Researcher: The target is non-specific lipid-transfer protein 3 from Arabidopsis thaliana.

Target sequence: AISCGTVAGSLAPCATYLSKGGLVPPSCCAGVKTLNSMAKTTPDRQQACRCIQSTAKSISGLNPSLASGLPGKCGVSIPYPISMSTNCNNIK

Starting minibinder: PIPKSVELIVKKDGTAFVRVDGKDYPALPITGKPPKAGKETLTFFHFNLSPDEDLVILIDENGKVLFAIFFDDDGAYKVEVRVIRQ

Modelled complex:
């Protein structure tokens, strides 16, 4: 199973962008790509979804629009929306 | 149980341990490059508190906590962390 600690580590380079905006750091996009590649089974994707939401919720001052737009800015097609409103149990 | 007291102790050599409710835990080894946010260097710490409980802490190069999260079987909980430099 995917560890939420590992998910948090992959998102760590995104933390200041998600709260302050500006340029998306290249290491942030690398982390997004790593998350996309980790989750290969339905349970793994659901767990990654939960870990992503938990990590995002813990970033003080996070801008939800920046979070939801991040995969697009990184050129990454994630098979599920990055949103606090996503029901992670519905991800296939 | 959700930690009530979390202290991150950062040594001069850059290694760290965490004191959670009076017990000390070493950081897990981190493979790969340190994360950066633009020009800032961020430091990520990951601790195993028990088989089912993890703690992660992200700080910036000034020691400001960007996030700190306790994970267990059932959920994730934001925690407050006091950073202590030795």
């Amino acid at each position: 199973a995917i560890s939420c600690g590992t998910v948090a580590g992959s998102l760590a380079p995104c933390a200041t962008y998600l709260s302050k905006g500006g340029l998306v750091p290249p290491s942030c996009c690398a982390g997004v790509k790593t998350l996309n590649s980790m989750a290969k089974t339905t349970p793994d994707r659901q767990q990654a979804c939960r870990c992503i939401q938990s990590t995002a919720k813990s970033i003080s001052g996070l801008n939800p629009s920046l979070a939801s737009g991040l995969p697009g800015k990184c050129g990454v097609s994630i098979p599920y929306p990055i949103s606090m409103s996503t029901n992670c149990n519905n991800i296939k | 149980p959700i930690p009530k007291s979390v202290e991150l102790i950062v040594k001069k050599d850059g290694t760290a341990f965490v004191r959670v409710d009076g017990k000390d835990y070493p950081a897990l080894p981190i493979t790969g490059k340190p994360p950066k946010a633009g020009k800032e260097t961020l430091t990520f710490f990951h601790f195993n508190l028990s088989p089912d409980e993890d703690l992660v802490i992200l700080i910036d190069e000034n020691g400001k906590v960007l996030f700190a999260i306790f994970f267990d079987d059932d959920g994730a909980y934001k925690v407050e962390v006091r950073v202590i430099r030795q």

Modeller: Every structure and effect on binding here is computed rather than measured.

Researcher: The first trial is K36I+K78Y. The binder's K36 makes a backbone hydrogen bond to target S27, and its K78 rests against target S58. Does the variant outperform the starting design?

Modeller: No, it is predicted to underperform badly, so the start remains the parent, the best design so far. No reliable pose emerges, and neither replacement can be singled out.

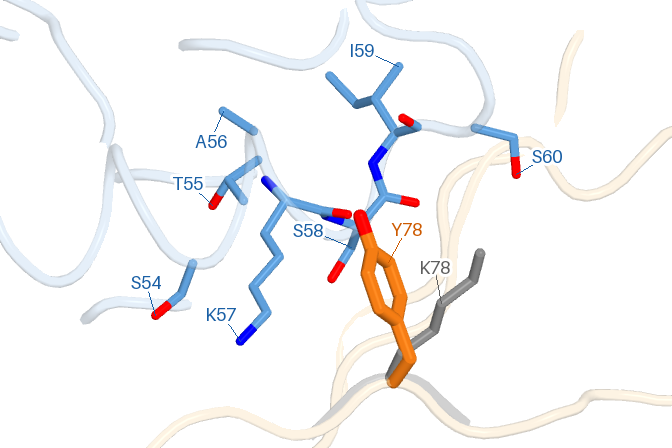
K78Y laid onto the parent's pose near target S58 and S60, with the old side chain gray, the new one orange and target residues blue. Each close-up shows one of several predicted models, with close polar atoms joined by dashes; some don't hold up in repeat predictions, and the text doesn't count them.

Researcher: Binder F44 touches target A8 and G9, and binder F71 touches target C4 and G5. Would F44W+F71L leave binding unaffected?

Modeller: No, predicted binding drops steeply, and the binder's placement is uncertain. Enlarging one ring and removing the other may spoil a close fit against this helix.

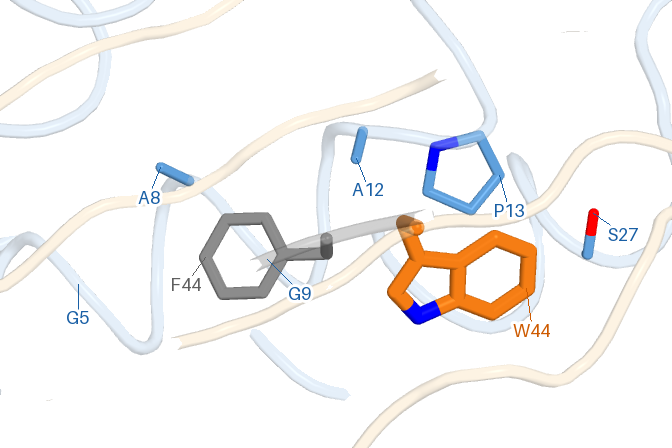
F44W beside target A8, G9 and A12.

Researcher: Binder I69 lies against target S58. How does I69S alter recognition?

Modeller: Modelled recognition worsens greatly, with no dependable pose. Serine is smaller and polar, so it probably cannot supply isoleucine's packing.

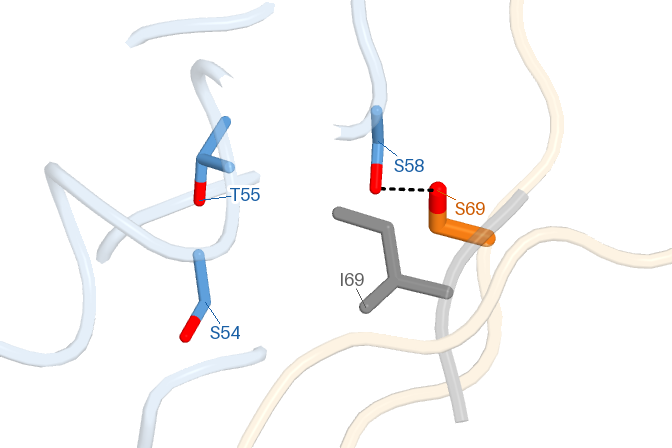
I69S near target S54, T55 and S58.

Researcher: At that same contact with target S58, does I69T outperform the parent?

Modeller: No, it is predicted to fall far short, again without a settled pose. Threonine keeps isoleucine's branching, which suggests that nonpolar bulk matters here.

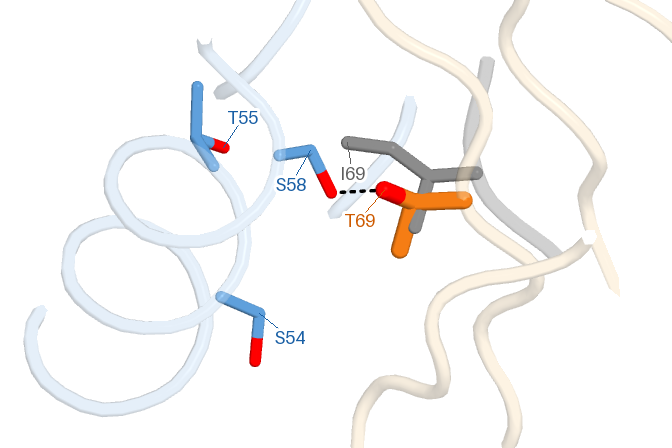
I69T near target S54, T55 and S58.

Researcher: N62, in a binder loop, has no stable target contact. Would N62K leave binding unaffected?

Modeller: No, binding is expected to drop. The pose is uncertain, and the contacts do not explain the loss.

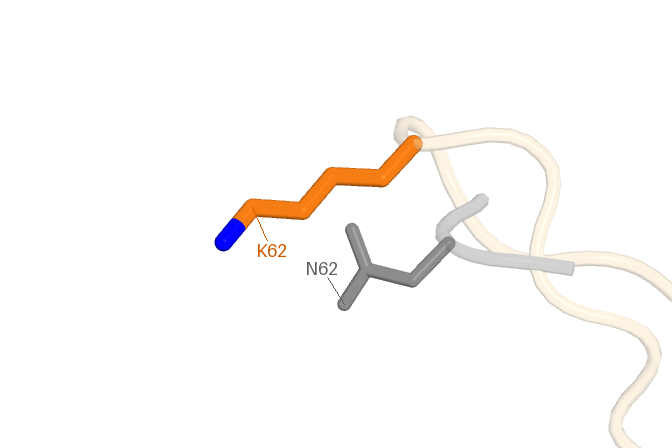
N62K, with no target residue close enough to draw.

Researcher: Binder V56 sits against target G5. What does V56N do to recognition?

Modeller: Predicted recognition worsens sharply, with no trustworthy pose. Glycine leaves the helix backbone exposed, and valine probably covers it better than an amide that needs hydrogen-bond partners.

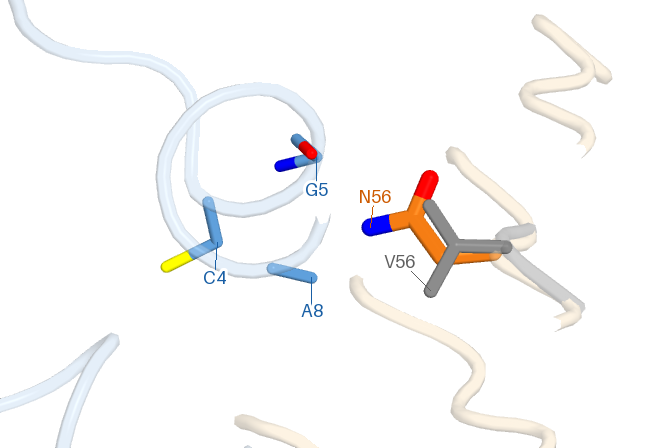
V56N laid onto the parent's pose beside target C4, G5 and A8.

Researcher: Binder loop residue T31 has no lasting contact, while binder H46 touches target G5. Does T31I+H46R outperform the parent?

Modeller: No, it underperforms in the prediction and cannot be placed reliably. A long, charged arginine may fit against target G5 less well than histidine's ring, though T31I could contribute.

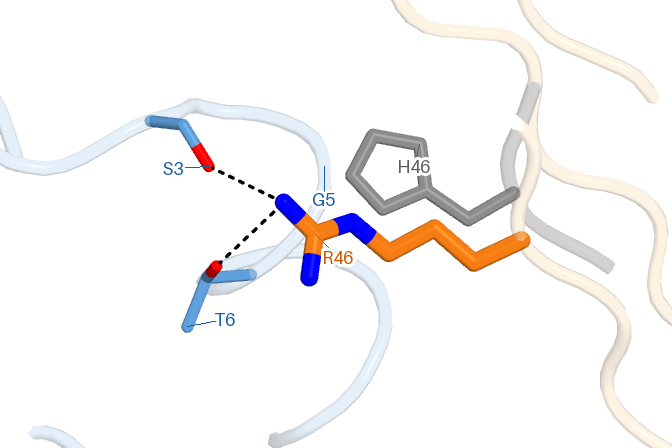
H46R near target S3, G5 and T6.

Researcher: Would K36L, at the backbone hydrogen bond to target S27, leave binding unaffected?

Modeller: Yes, predicted binding is essentially unaffected, and the parent stays. The leucine only grazes target P13, P25 and S27. Binder P35 and A37 lose their packing, while binder F67 trades target A12 for I59. This tolerance casts suspicion on K78Y earlier, although leucine is not isoleucine.

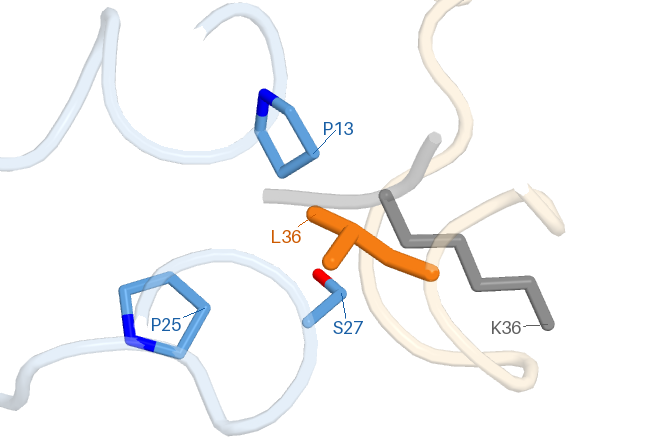
K36L near target P13, P25 and S27.

Researcher: Binder D54 only brushes target S3. How does D54E alter recognition?

Modeller: Predicted recognition improves greatly, and this variant becomes the parent. The glutamate hydrogen-bonds to target S3 and the backbone of G5. With charge unchanged, the likely reason is reach: an extra methylene brings the carboxylate to the start of the helix, where backbone amides are available.

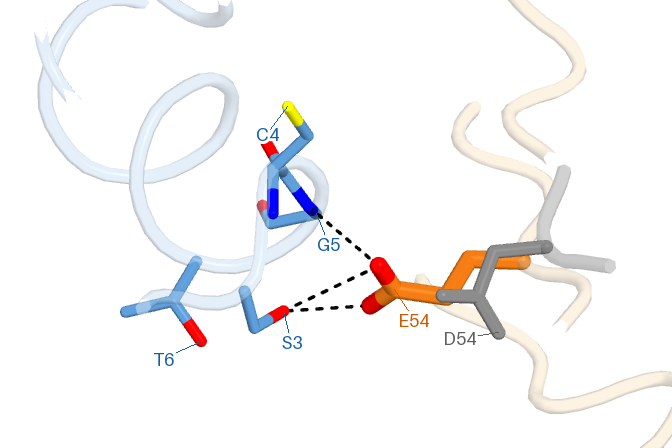
D54E beside target S3, C4, G5 and T6.

Researcher: Binder F44 now covers target A8, G9 and A12. Does F44L outperform this parent?

Modeller: No, its computed binding is far weaker. Leucine retains only target G9. Binder F67, F71 and K78 gain contacts, but F67 leaves target T55 and S58. A broad ring seems better suited to spanning these small helix residues.

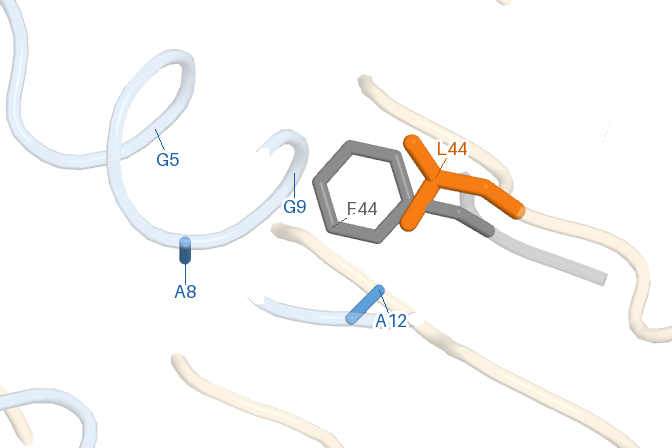
F44L beside target A8, G9 and A12.

Researcher: Binder A37 touches target T16, and binder E54 bonds to target S3 and G5. Is binding unaffected by A37T+E54T?

Modeller: No, predicted binding falls heavily, with no clear pose. Threonine lacks glutamate's reach and charge, a plausible cause, but the effects of the replacements cannot be separated.

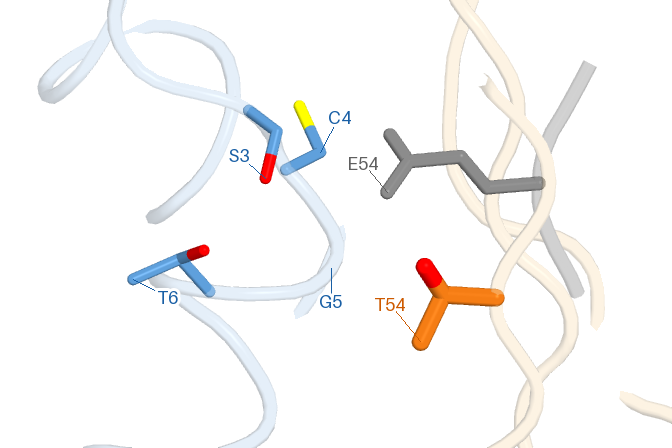
E54T near target S3 and G5.

Researcher: How does A37G, at that contact with target T16, alter recognition?

Modeller: Modelled recognition is about the same, so alanine stays. Glycine makes no persistent contact, suggesting that the methyl group contributes little.

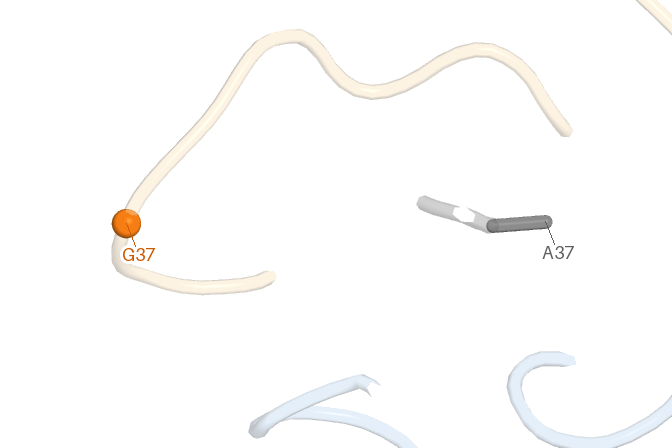
A37G with the parent laid onto the new pose and no target residue close enough to draw.

Researcher: Binder P35 rests on target P13, and binder A76 skims target S54. Does P35I+A76G outperform the parent?

Modeller: Yes, it is predicted to bind better and becomes the parent. Both positions keep their contacts, while binder A37 gains target P13 and P25, and binder E40 gains target T16. Removing a proline and adding a glycine may let the strands settle differently, but neither earns the credit alone.

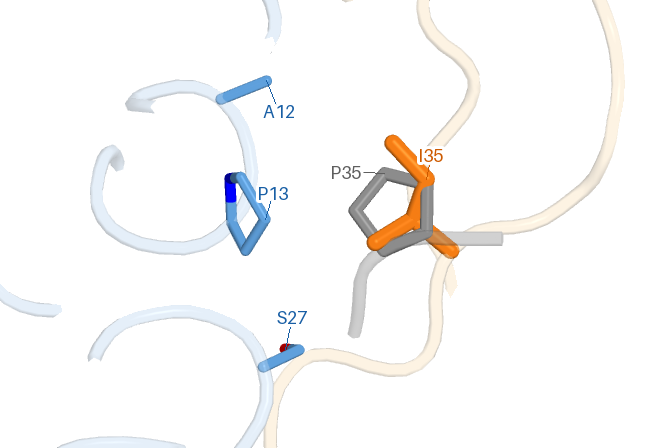
P35I near target A12, P13 and S27.

Researcher: G63, in a binder loop, makes no regular target contact. Would G63D leave binding unaffected?

Modeller: Yes, predicted binding hardly moves, and the replacement is not kept. The aspartate also has no stable target partner and presumably faces solvent.

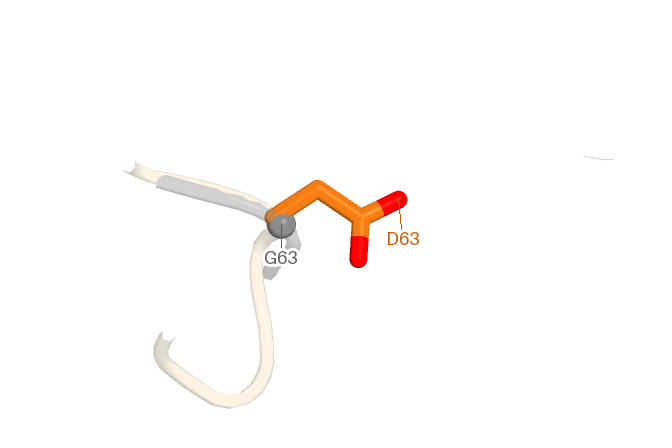
G63D, with no target residue within drawing range.

Researcher: Binder L58 touches target A12, while binder F67 spans target A8, A12, A15, T55, S58 and I59. How does L58F+F67M alter recognition?

Modeller: Computed recognition worsens greatly. The new phenylalanine reaches target A12 and A15, but methionine keeps only A12, and binder E40 loses its packing against target T16. A ring at binder position 58 apparently cannot replace one bridging both helices, though either replacement could be harmful.

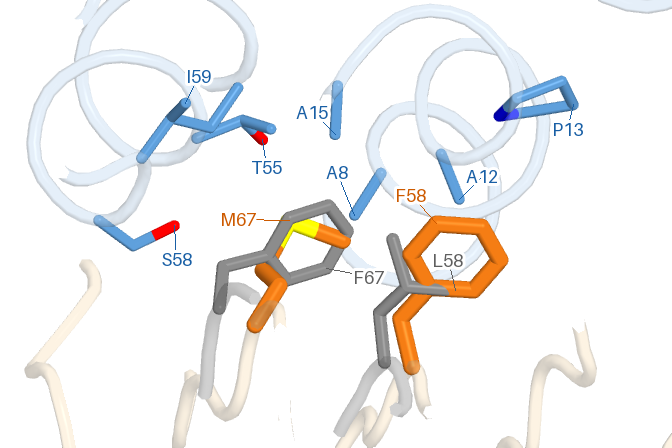
L58F+F67M among target A8, A12, A15, T55, S58 and I59.

Researcher: Binder A37 meets target P13 and P25, and binder H46 meets target G5. Does A37V+H46T outperform the parent?

Modeller: No, it is expected to underperform. Valine still touches both prolines, but threonine loses hold of the target. Binder I35, K36 and V56 also lose their contacts with target P13, S27 and G5, respectively. Either the missing ring or the bulkier valine might shift the binder.

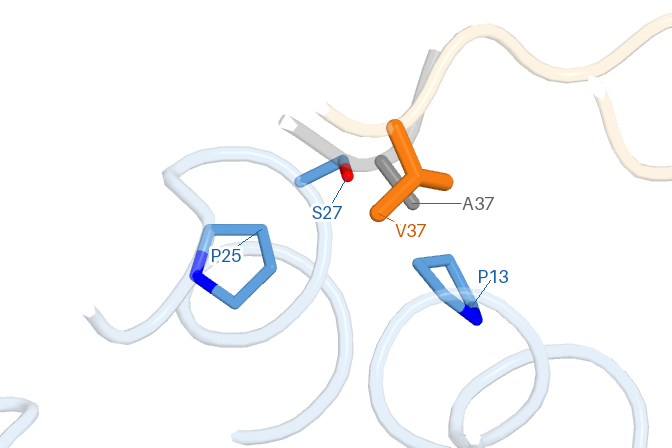
A37V near target P13, P25 and S27.

Researcher: Binder R19 sits on a strand without sustained target contact. Would R19L leave binding unaffected?

Modeller: Yes, predicted binding is essentially unchanged, and the parent stays. Leucine does not engage the target either. Packing lapses between binder E40 and target T16, and between binder F44 and target A12, so those contacts may be dispensable.

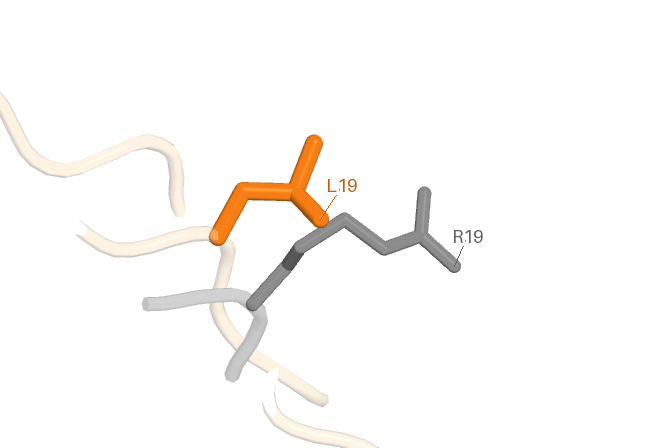
R19L, with no target residue near enough to show.

Researcher: Which design is best overall?

Modeller: The one carrying P35I+D54E+A76G, with a confidently modelled interface and far better predicted binding than the start.

Final sequence: PIPKSVELIVKKDGTAFVRVDGKDYPALPITGKPIKAGKETLTFFHFNLSPDEELVILIDENGKVLFAIFFDDDGGYKVEVRVIRQ

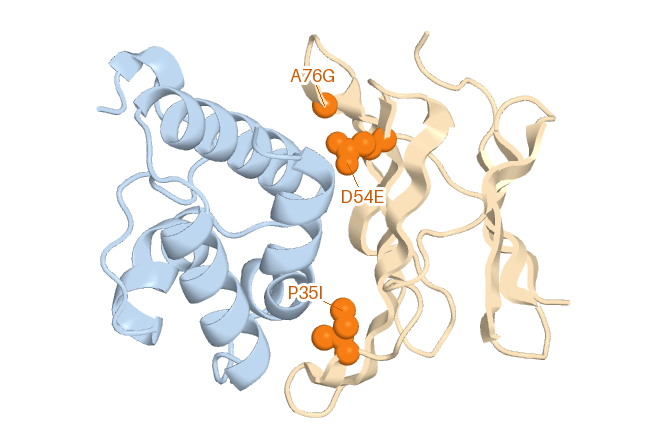
The final complex, with the target pale blue, the binder pale orange and side chains that differ from the start as orange spheres.

Researcher: What does this target want from a binder?

Modeller: The predictions favor broad, nonpolar side chains over the target's small helix residues. Binder F44 covers target A8, G9 and A12, binder V56 covers target G5, and binder I69 meets target T55 and S58. At the edge, they favor glutamate at binder position 54, long enough to hydrogen-bond to target S3 and the G5 backbone.

On the evidence of paired replacements only, they also favor the binder's I35 with G76, its rings at H46, F67 and F71, and its L58 and K78. They tolerate leucine at binder position 36 and glycine at 37. They disfavor lysine at binder position 62, leucine in place of the ring at 44, a shorter side chain at 54, and small polar residues at 56 or 69.